Interviewer: The target is the UPF0122 protein from Fusobacterium animalis: MILDKFVEIANLFEIYSSLLSEKQKEYLEDHFENDLSLSEIAKNNNVSRQAIYDNIKRGIALLYDYEDKLKFYQIKKT

The starting nanobody, numbered sequentially like the target, is: QVQLQESGGGLVQPGGSLRLSCAASGTDDGMLFAGWYRQAPGKERELVASIDMRSSPEYAESVEGRFTISRDNVKNTLYLQMNSLKPEDTAMYYCRDFLEDSWGQGTQVTVSS

Computed backbone of the complex, before any changes:
């Protein structure tokens, strides 16, 4: 279920968030931890929705890249 | 603004196949988390298949083994290959971008003899 993927992202964020840029960390936390929509994040930061989307996309890609290399989430699950 | 346009629906006999497409426009970055929903008359819209940014698919039990979701990041297009179609697969099929929380207009799939 796609909701399980969002839980997975939240877990990866918990493990790897210190490796992200401050903006990536902030926007991911807002969206996945604090349940803000992309539009709400954009309004709060006075930037376009597209800028928020692009930042979140890059942050998620980095989380998965770190997990591909380090496997800390896979180890935690076992 | 991201806009989603489904295509590929139609009338098909039981056991037949269709390939649905969902073209995303208004962004160059593709769909990180996307899925196909369907809604039969008088029923709630249900998630049929989803795919994450790592191209890992998930399927509803009713379609597993018969449907295949895929994504072409170069074309910003999401696909649903539907094989071994059954009358109960008859529905309006919608594409969704979960991160943008946006939907397409839908494409009708009708499976009847």
């Amino acid at each position: 279920m796609i909701l399980d993927k969002f839980v997975e992202i939240a877990n990866l964020f918990e493990i790897y968030s210190s490796l992200l840029s401050e903006k990536q960390k902030e926007y991911l936390e807002d969206h996945f931890e604090n349940d803000l929509s992309l539009s709400e994040i954009a309004k709060n930061n006075n930037v376009s929705r597209q800028a928020i989307y692009d930042n979140i996309k890059r942050g998620i890609a980095l989380l998965y890249d770190y997990e591909d290399k380090l496997k800390f989430y896979q180890i935690k699950k076992t | 603004q991201v806009q989603l346009q489904e295509s590929g629906g139609g009338l098909v006999q039981p056991g037949g196949s269709l390939r649905l497409s969902c073209a995303a426009s208004g962004t160059d970055d593709g769909m990180l988390f996307a899925g196909w929903y369907r809604q039969a008359p008088g029923k709630e819209r249900e998630l049929v298949a989803s795919i994450d940014m790592r191209s890992s698919p998930e399927y509803a039990e009713s379609v597993e083994g018969r449907f295949t979701i895929s994504r072409d990041n170069v074309k910003n297009t999401l696909y649903l290959q539907m094989n071994s179609l059954k009358p109960e697969d008859t529905a309006m099929y919608y594409c969704r971008d979960f991160l943008e929380d946006s939907w397409g207009q839908g494409t009708q799939v009708t499976v009847s003899s």

Designer: Every structure and outcome here comes from computation, not from an assay.

Interviewer: Does changing the binder by D29R, E58T and F98L damage the interface?

Designer: Yes, predicted binding suffers, and no reliable pose emerges. Originally, CDR1's D29 sits near the like-charged target D54, CDR2's E58 forms a salt bridge with target K5, and CDR3's F98 rests on target I2. Losing the bridge may outweigh any relief from repulsion.

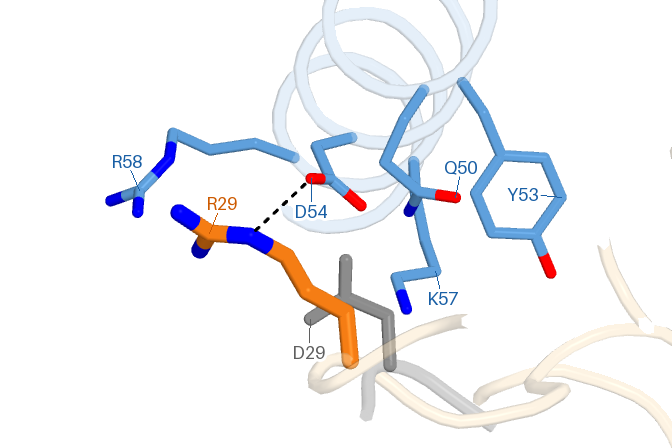
D29R is shown near target D54 and K57, with the old side chain gray, the new one orange and target residues blue. Each close-up shows one of several predicted models, with close polar atoms joined by dashes; a bond that most other predictions lack is treated as absent in the text.

Interviewer: Is D97G with F98L bad news for binding?

Designer: No, the prediction is about neutral. In CDR3, glycine gives up a glancing contact with target Y53, while leucine trades target I2 for target F6 and F32, so a smaller hydrophobe seems tolerable. The starting sequence remains the working design.

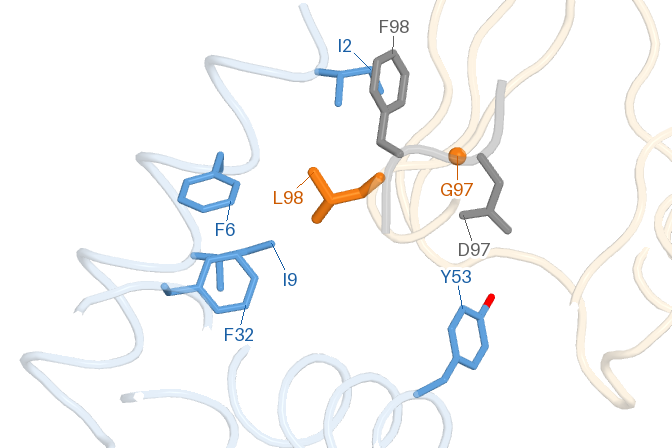
D97G and F98L are shown with target I2, F6, F32 and Y53.

Interviewer: Summarise the consequence of D29Y with S50W.

Designer: Reduced predicted binding, with an uncertain pose. The small S50 in CDR2 lies against target I2, where tryptophan may be too bulky, though its effect can't be separated from D29Y's.

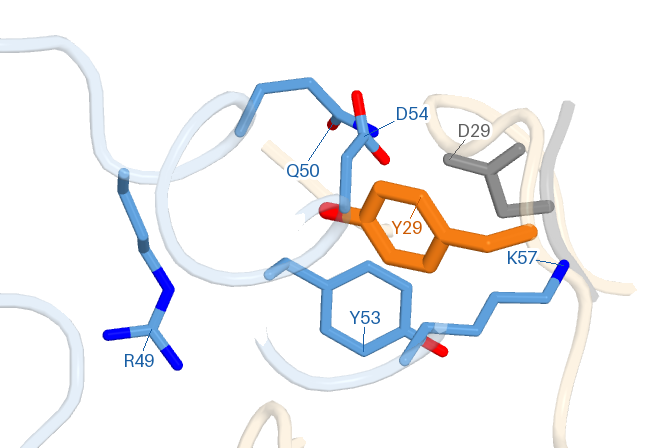
D29Y is laid onto the earlier pose near target Y53, D54 and K57.

Interviewer: Does D29Y with E58F make the binder less effective?

Designer: Yes, it is predicted to be less effective, and it can't be placed reliably. Phenylalanine cannot replace E58's charge pairing with target K5. However, every mutant so far that replaces binder D29 fares worse, so either change could matter.

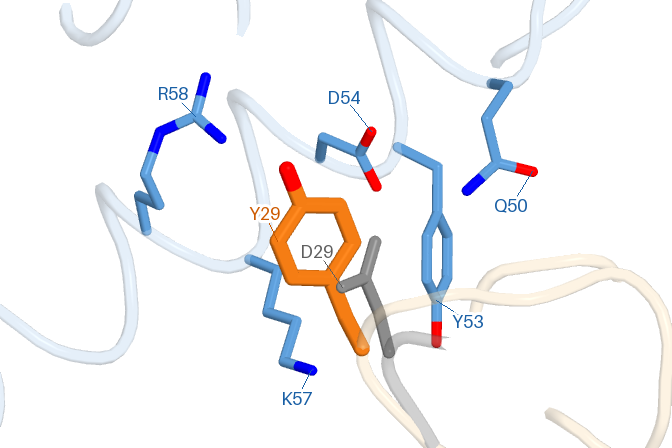
D29Y is overlaid on the earlier pose beside target D54, K57 and R58.

Interviewer: Is T27Y with S56N better, worse or a tie?

Designer: A predicted tie, so neither is kept. Tyrosine in CDR1 turns a light touch on target Y53 into packing, but binder M53 loses target Y64, perhaps offsetting that. CDR2's position 56 has no lasting contact either way.

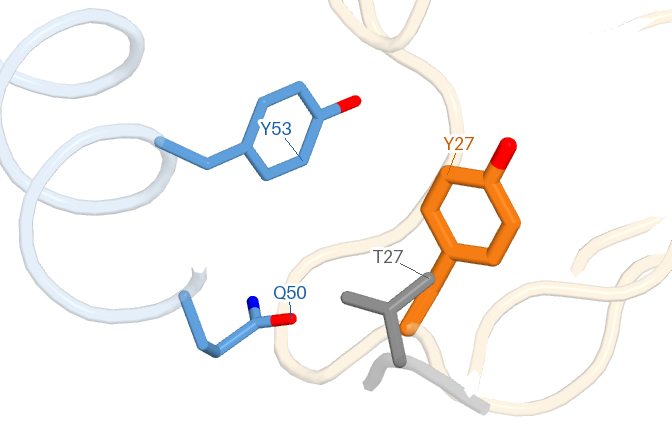
T27Y is shown beside target Q50 and Y53.

Interviewer: Do L32I and L99M harm the interface?

Designer: No, they are expected to benefit binding, and both enter the working design. CDR1's residue 32 moves from target K57 to Y53. In CDR3, methionine keeps target Y53 and exchanges I56 for H31 and L38. Its flexible reach may help, but neither change is tested alone.

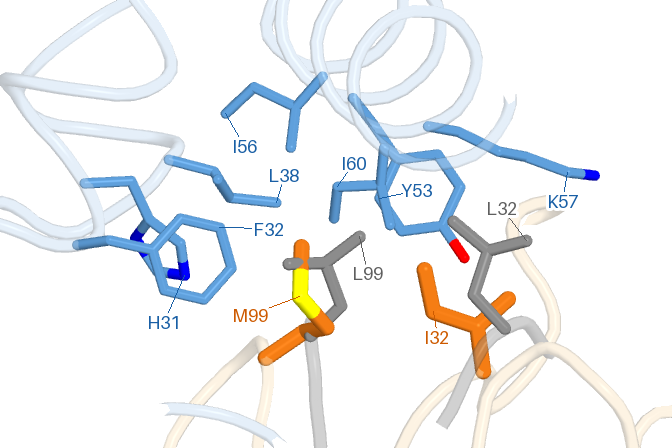
L32I and L99M are shown among target H31, L38, Y53, I56 and K57.

Interviewer: Is Y59Q with F98E bad news?

Designer: Yes, modelled binding suffers and the pose becomes doubtful. CDR2's Y59 only grazes target M1, whereas binder F98 sits against target I2. Putting a charge on that nonpolar patch is the likelier cost.

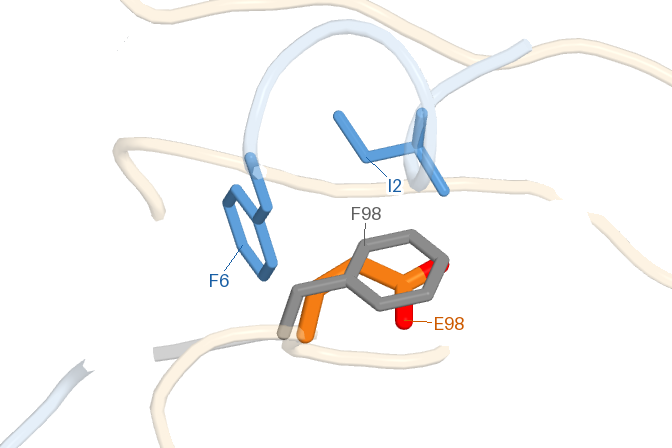
F98E is laid onto the earlier pose beside target I2 and F6.

Interviewer: Sum up G26H, M99L and E100A together.

Designer: Greatly enhanced predicted binding, in a shifted pose, and this becomes the working design. Where CDR1's glycine had no stable contact, H26 packs against target Y53 and makes a backbone hydrogen bond with target Q50. The restored L99 lies across target Y53, I56, K57 and I60. In CDR3, A100 replaces a salt bridge to target R49 with a backbone hydrogen bond and also meets Y53.

Binder T27 and G30 gain hydrogen bonds to target K57, and binder D29 escapes target D54. The loops seem to fit this helix better, though no single change can take the credit.

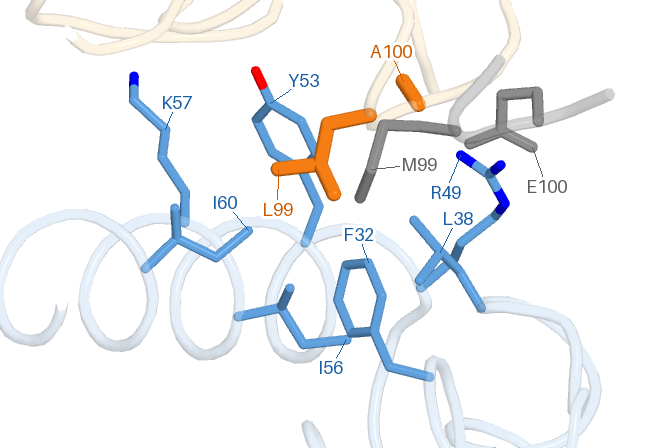
M99L and E100A are shown with target R49, Y53, I56, K57 and I60.

Interviewer: Do F33L and R54P leave the binder less effective?

Designer: Yes, less effective in the prediction. Leucine in CDR1 keeps phenylalanine's contacts with target I2, K5 and F6. Proline in CDR2 still meets target Y64 but loses the salt bridge to target D68, and neighbouring M53 leaves target K5 and I9. The missing charge or a constrained loop could be responsible.

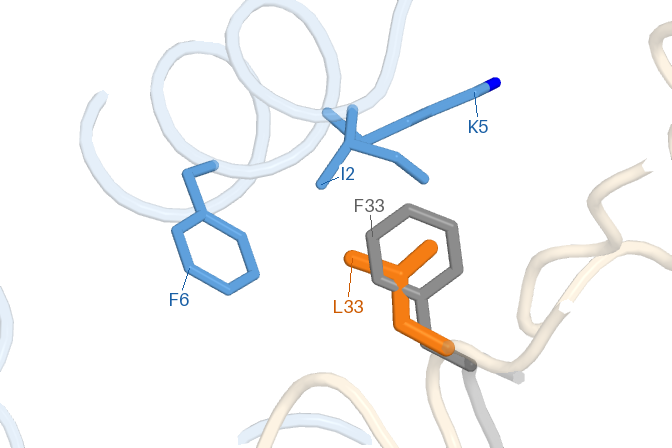
F33L is shown against target I2, K5 and F6.

Interviewer: Better, worse or a tie for R54A with A100Q?

Designer: Far worse, as computed, with no dependable pose. Alanine at 54 cannot bridge to target D68 and offers target Y64 little surface. Glutamine may also crowd the spot where A100 approaches target R49 and Y53.

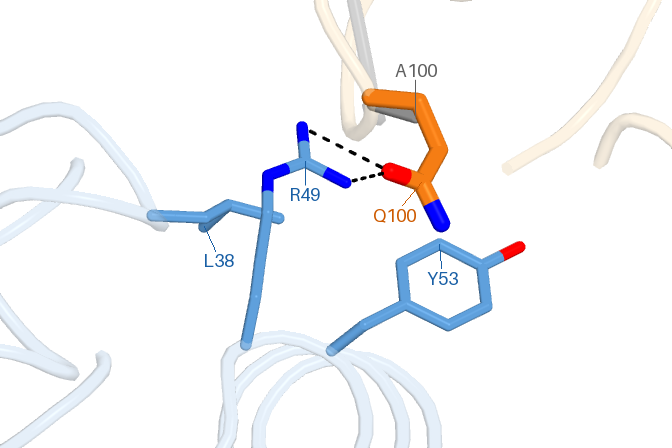
A100Q is shown near target L38, R49 and Y53.

Interviewer: Can you tell me whether R54L with L99M damages the interface?

Designer: Yes, predicted binding suffers badly, and the pose is unresolved. Again the partner for target D68 is removed. Methionine at 99 belonged to an earlier improvement, so it is either blameless or less suited than leucine to the shifted pose against target I56 and I60.

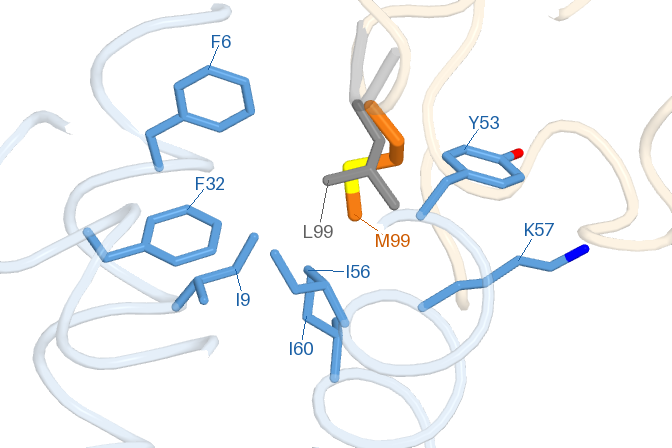
L99M is overlaid on the earlier pose among target Y53, I56, K57 and I60.

Interviewer: Are F33Y and F98V bad news for binding?

Designer: Yes, binding is expected to fall. Tyrosine retains target I2, K5 and F6, and valine keeps I2 while adding F6, so the local contacts don't explain it. Losses elsewhere may contribute, including binder L47 against target I2 and binder D29's salt bridge with target K57.

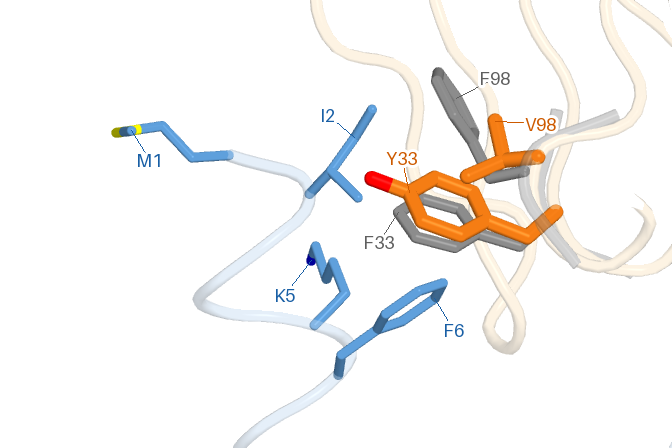
F33Y and F98V are shown with target I2, K5 and F6.

Interviewer: What is the consequence of S50A with L99R?

Designer: Sharply reduced predicted binding, without a trustworthy pose. Binder S50 now only brushes target I2, but L99 nestles against target Y53, I56 and I60. Arginine would plausibly bury a positive charge there, right beside target K57.

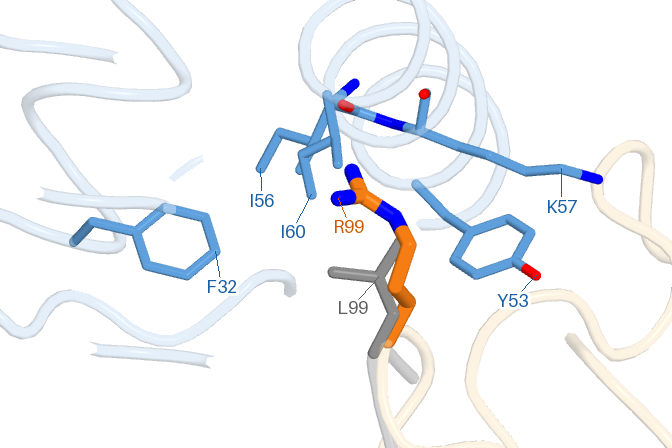
L99R is laid onto the earlier pose near target Y53, I56, K57 and I60.

Interviewer: Does I32F with D97M make the binder less effective?

Designer: Yes, much less by prediction, and its placement is unclear. Binder I32 fits against target K57 and I60, where a ring may be too large. Binder D97 both contacts and hydrogen bonds to target Y53, and methionine is a poor substitute for that polar partner.

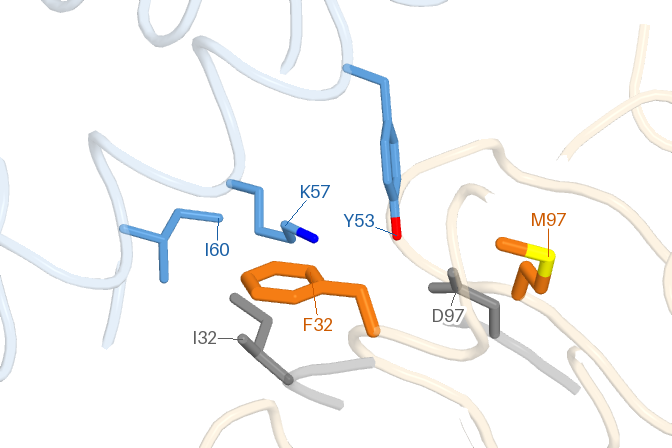
I32F and D97M are shown with target Y53, K57 and I60.

Interviewer: How would you tag M31L, I32D and D52Y: better, worse or tie?

Designer: Far worse in the model, with no settled pose. CDR1's M31 hardly reaches target Y53, so the other changes look more costly. Aspartate at 32 would bring charge to target I60, and tyrosine at 52 removes a CDR2 salt bridge to target K5.

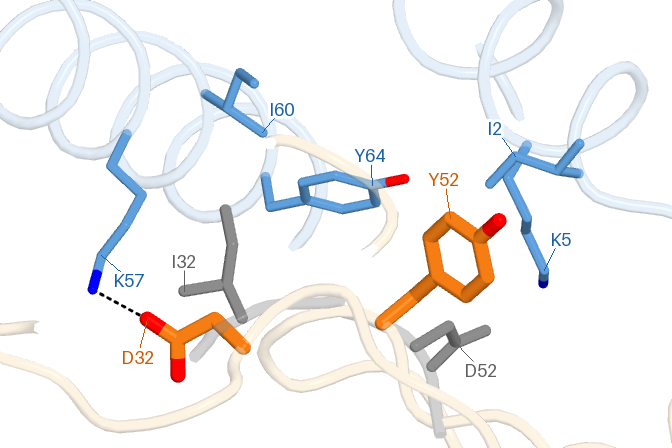
I32D and D52Y are shown with target K5, K57 and I60.

Interviewer: Does T27V with L99I hurt the interface?

Designer: No, predicted binding benefits, and both join the working design. Valine gives up threonine's hydrogen bond to target K57 and leans on target Y53, while binder D28 gains a backbone hydrogen bond to K57. Isoleucine keeps target Y53 and I60 but drops I56 and K57. Framework residues Q1 and V2 gain contacts with target Q50 and Y53 respectively, so a snugger fit around Y53 may explain the gain.

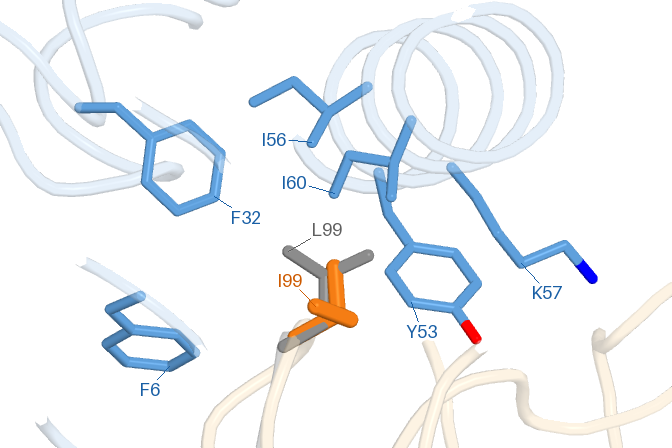
L99I is shown among target Y53, I56, K57 and I60.

Interviewer: Is D29S with D97E bad news?

Designer: Yes, computed binding drops. Serine turns a faint contact with target K57 into a backbone hydrogen bond, and glutamate keeps aspartate's interactions with target Y53. Binder Q1 loses target Q50 and binder I32 loses target I60, but the contacts give no clear cause.

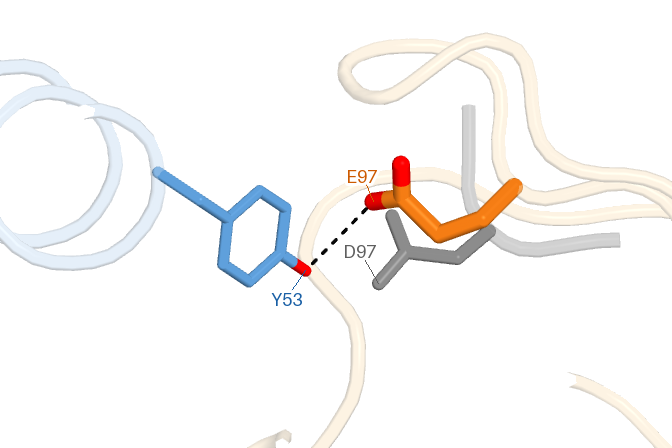
D97E is shown beside target Y53.

Interviewer: Summarise the effect of V27T with D28E.

Designer: Reduced binding is predicted. Threonine stays on target Y53 and adds hydrogen bonds to target D54 and K57. However, residue 28 loses its backbone bond to K57 and brings its negative charge near D54, while binder Q1 and H26 lose their bonds to target Q50. Repulsion may be unsettling CDR1.

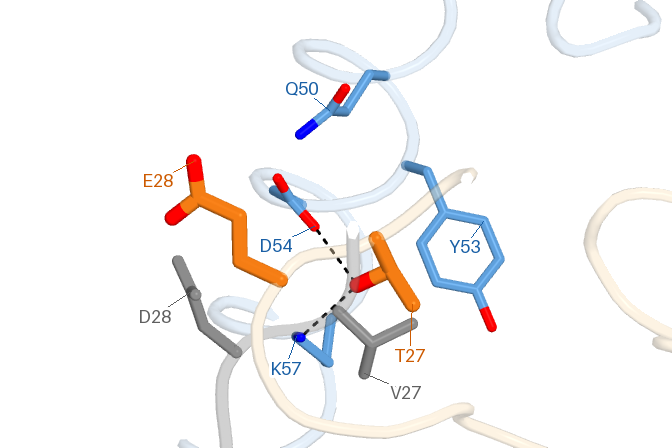
V27T and D28E are shown with target Q50, Y53, D54 and K57.

Interviewer: Which design comes out best overall?

Designer: The one carrying G26H, T27V, L32I, L99I and E100A, which has a confidently modelled interface and is predicted to bind far better than the start: QVQLQESGGGLVQPGGSLRLSCAASHVDDGMIFAGWYRQAPGKERELVASIDMRSSPEYAESVEGRFTISRDNVKNTLYLQMNSLKPEDTAMYYCRDFIADSWGQGTQVTVSS

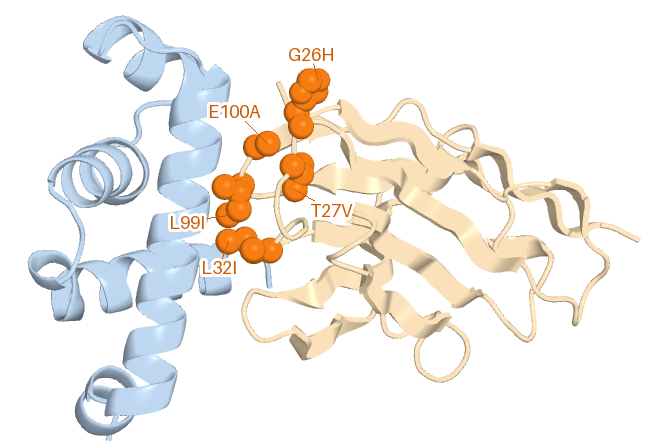
The final complex shows the target in pale blue and the binder in pale orange, with side chains that differ from the start as orange spheres.

Interviewer: What does this target want from a binder?

Designer: The predictions favor moderately sized hydrophobes along the target helix bearing Y53, K57 and I60: valine at binder position 27, isoleucine at 32, and isoleucine or leucine at 99. Around them sit a small A100, D97 bonding to target Y53, and backbone hydrogen bonds from H26 to target Q50 and from D28 and G30 to target K57.

They also favor keeping binder F33 and F98 on target I2 and F6, acidic D52 and E58 beside target K5, and basic R54 opposite target D68. Since the changes come in groups, the cautions are inferences: avoid charge at binder positions 32, 98 and 99, bulky rings at 32 and 50, an acid reaching toward target D54, and loss of the salt bridges to target K5 and D68.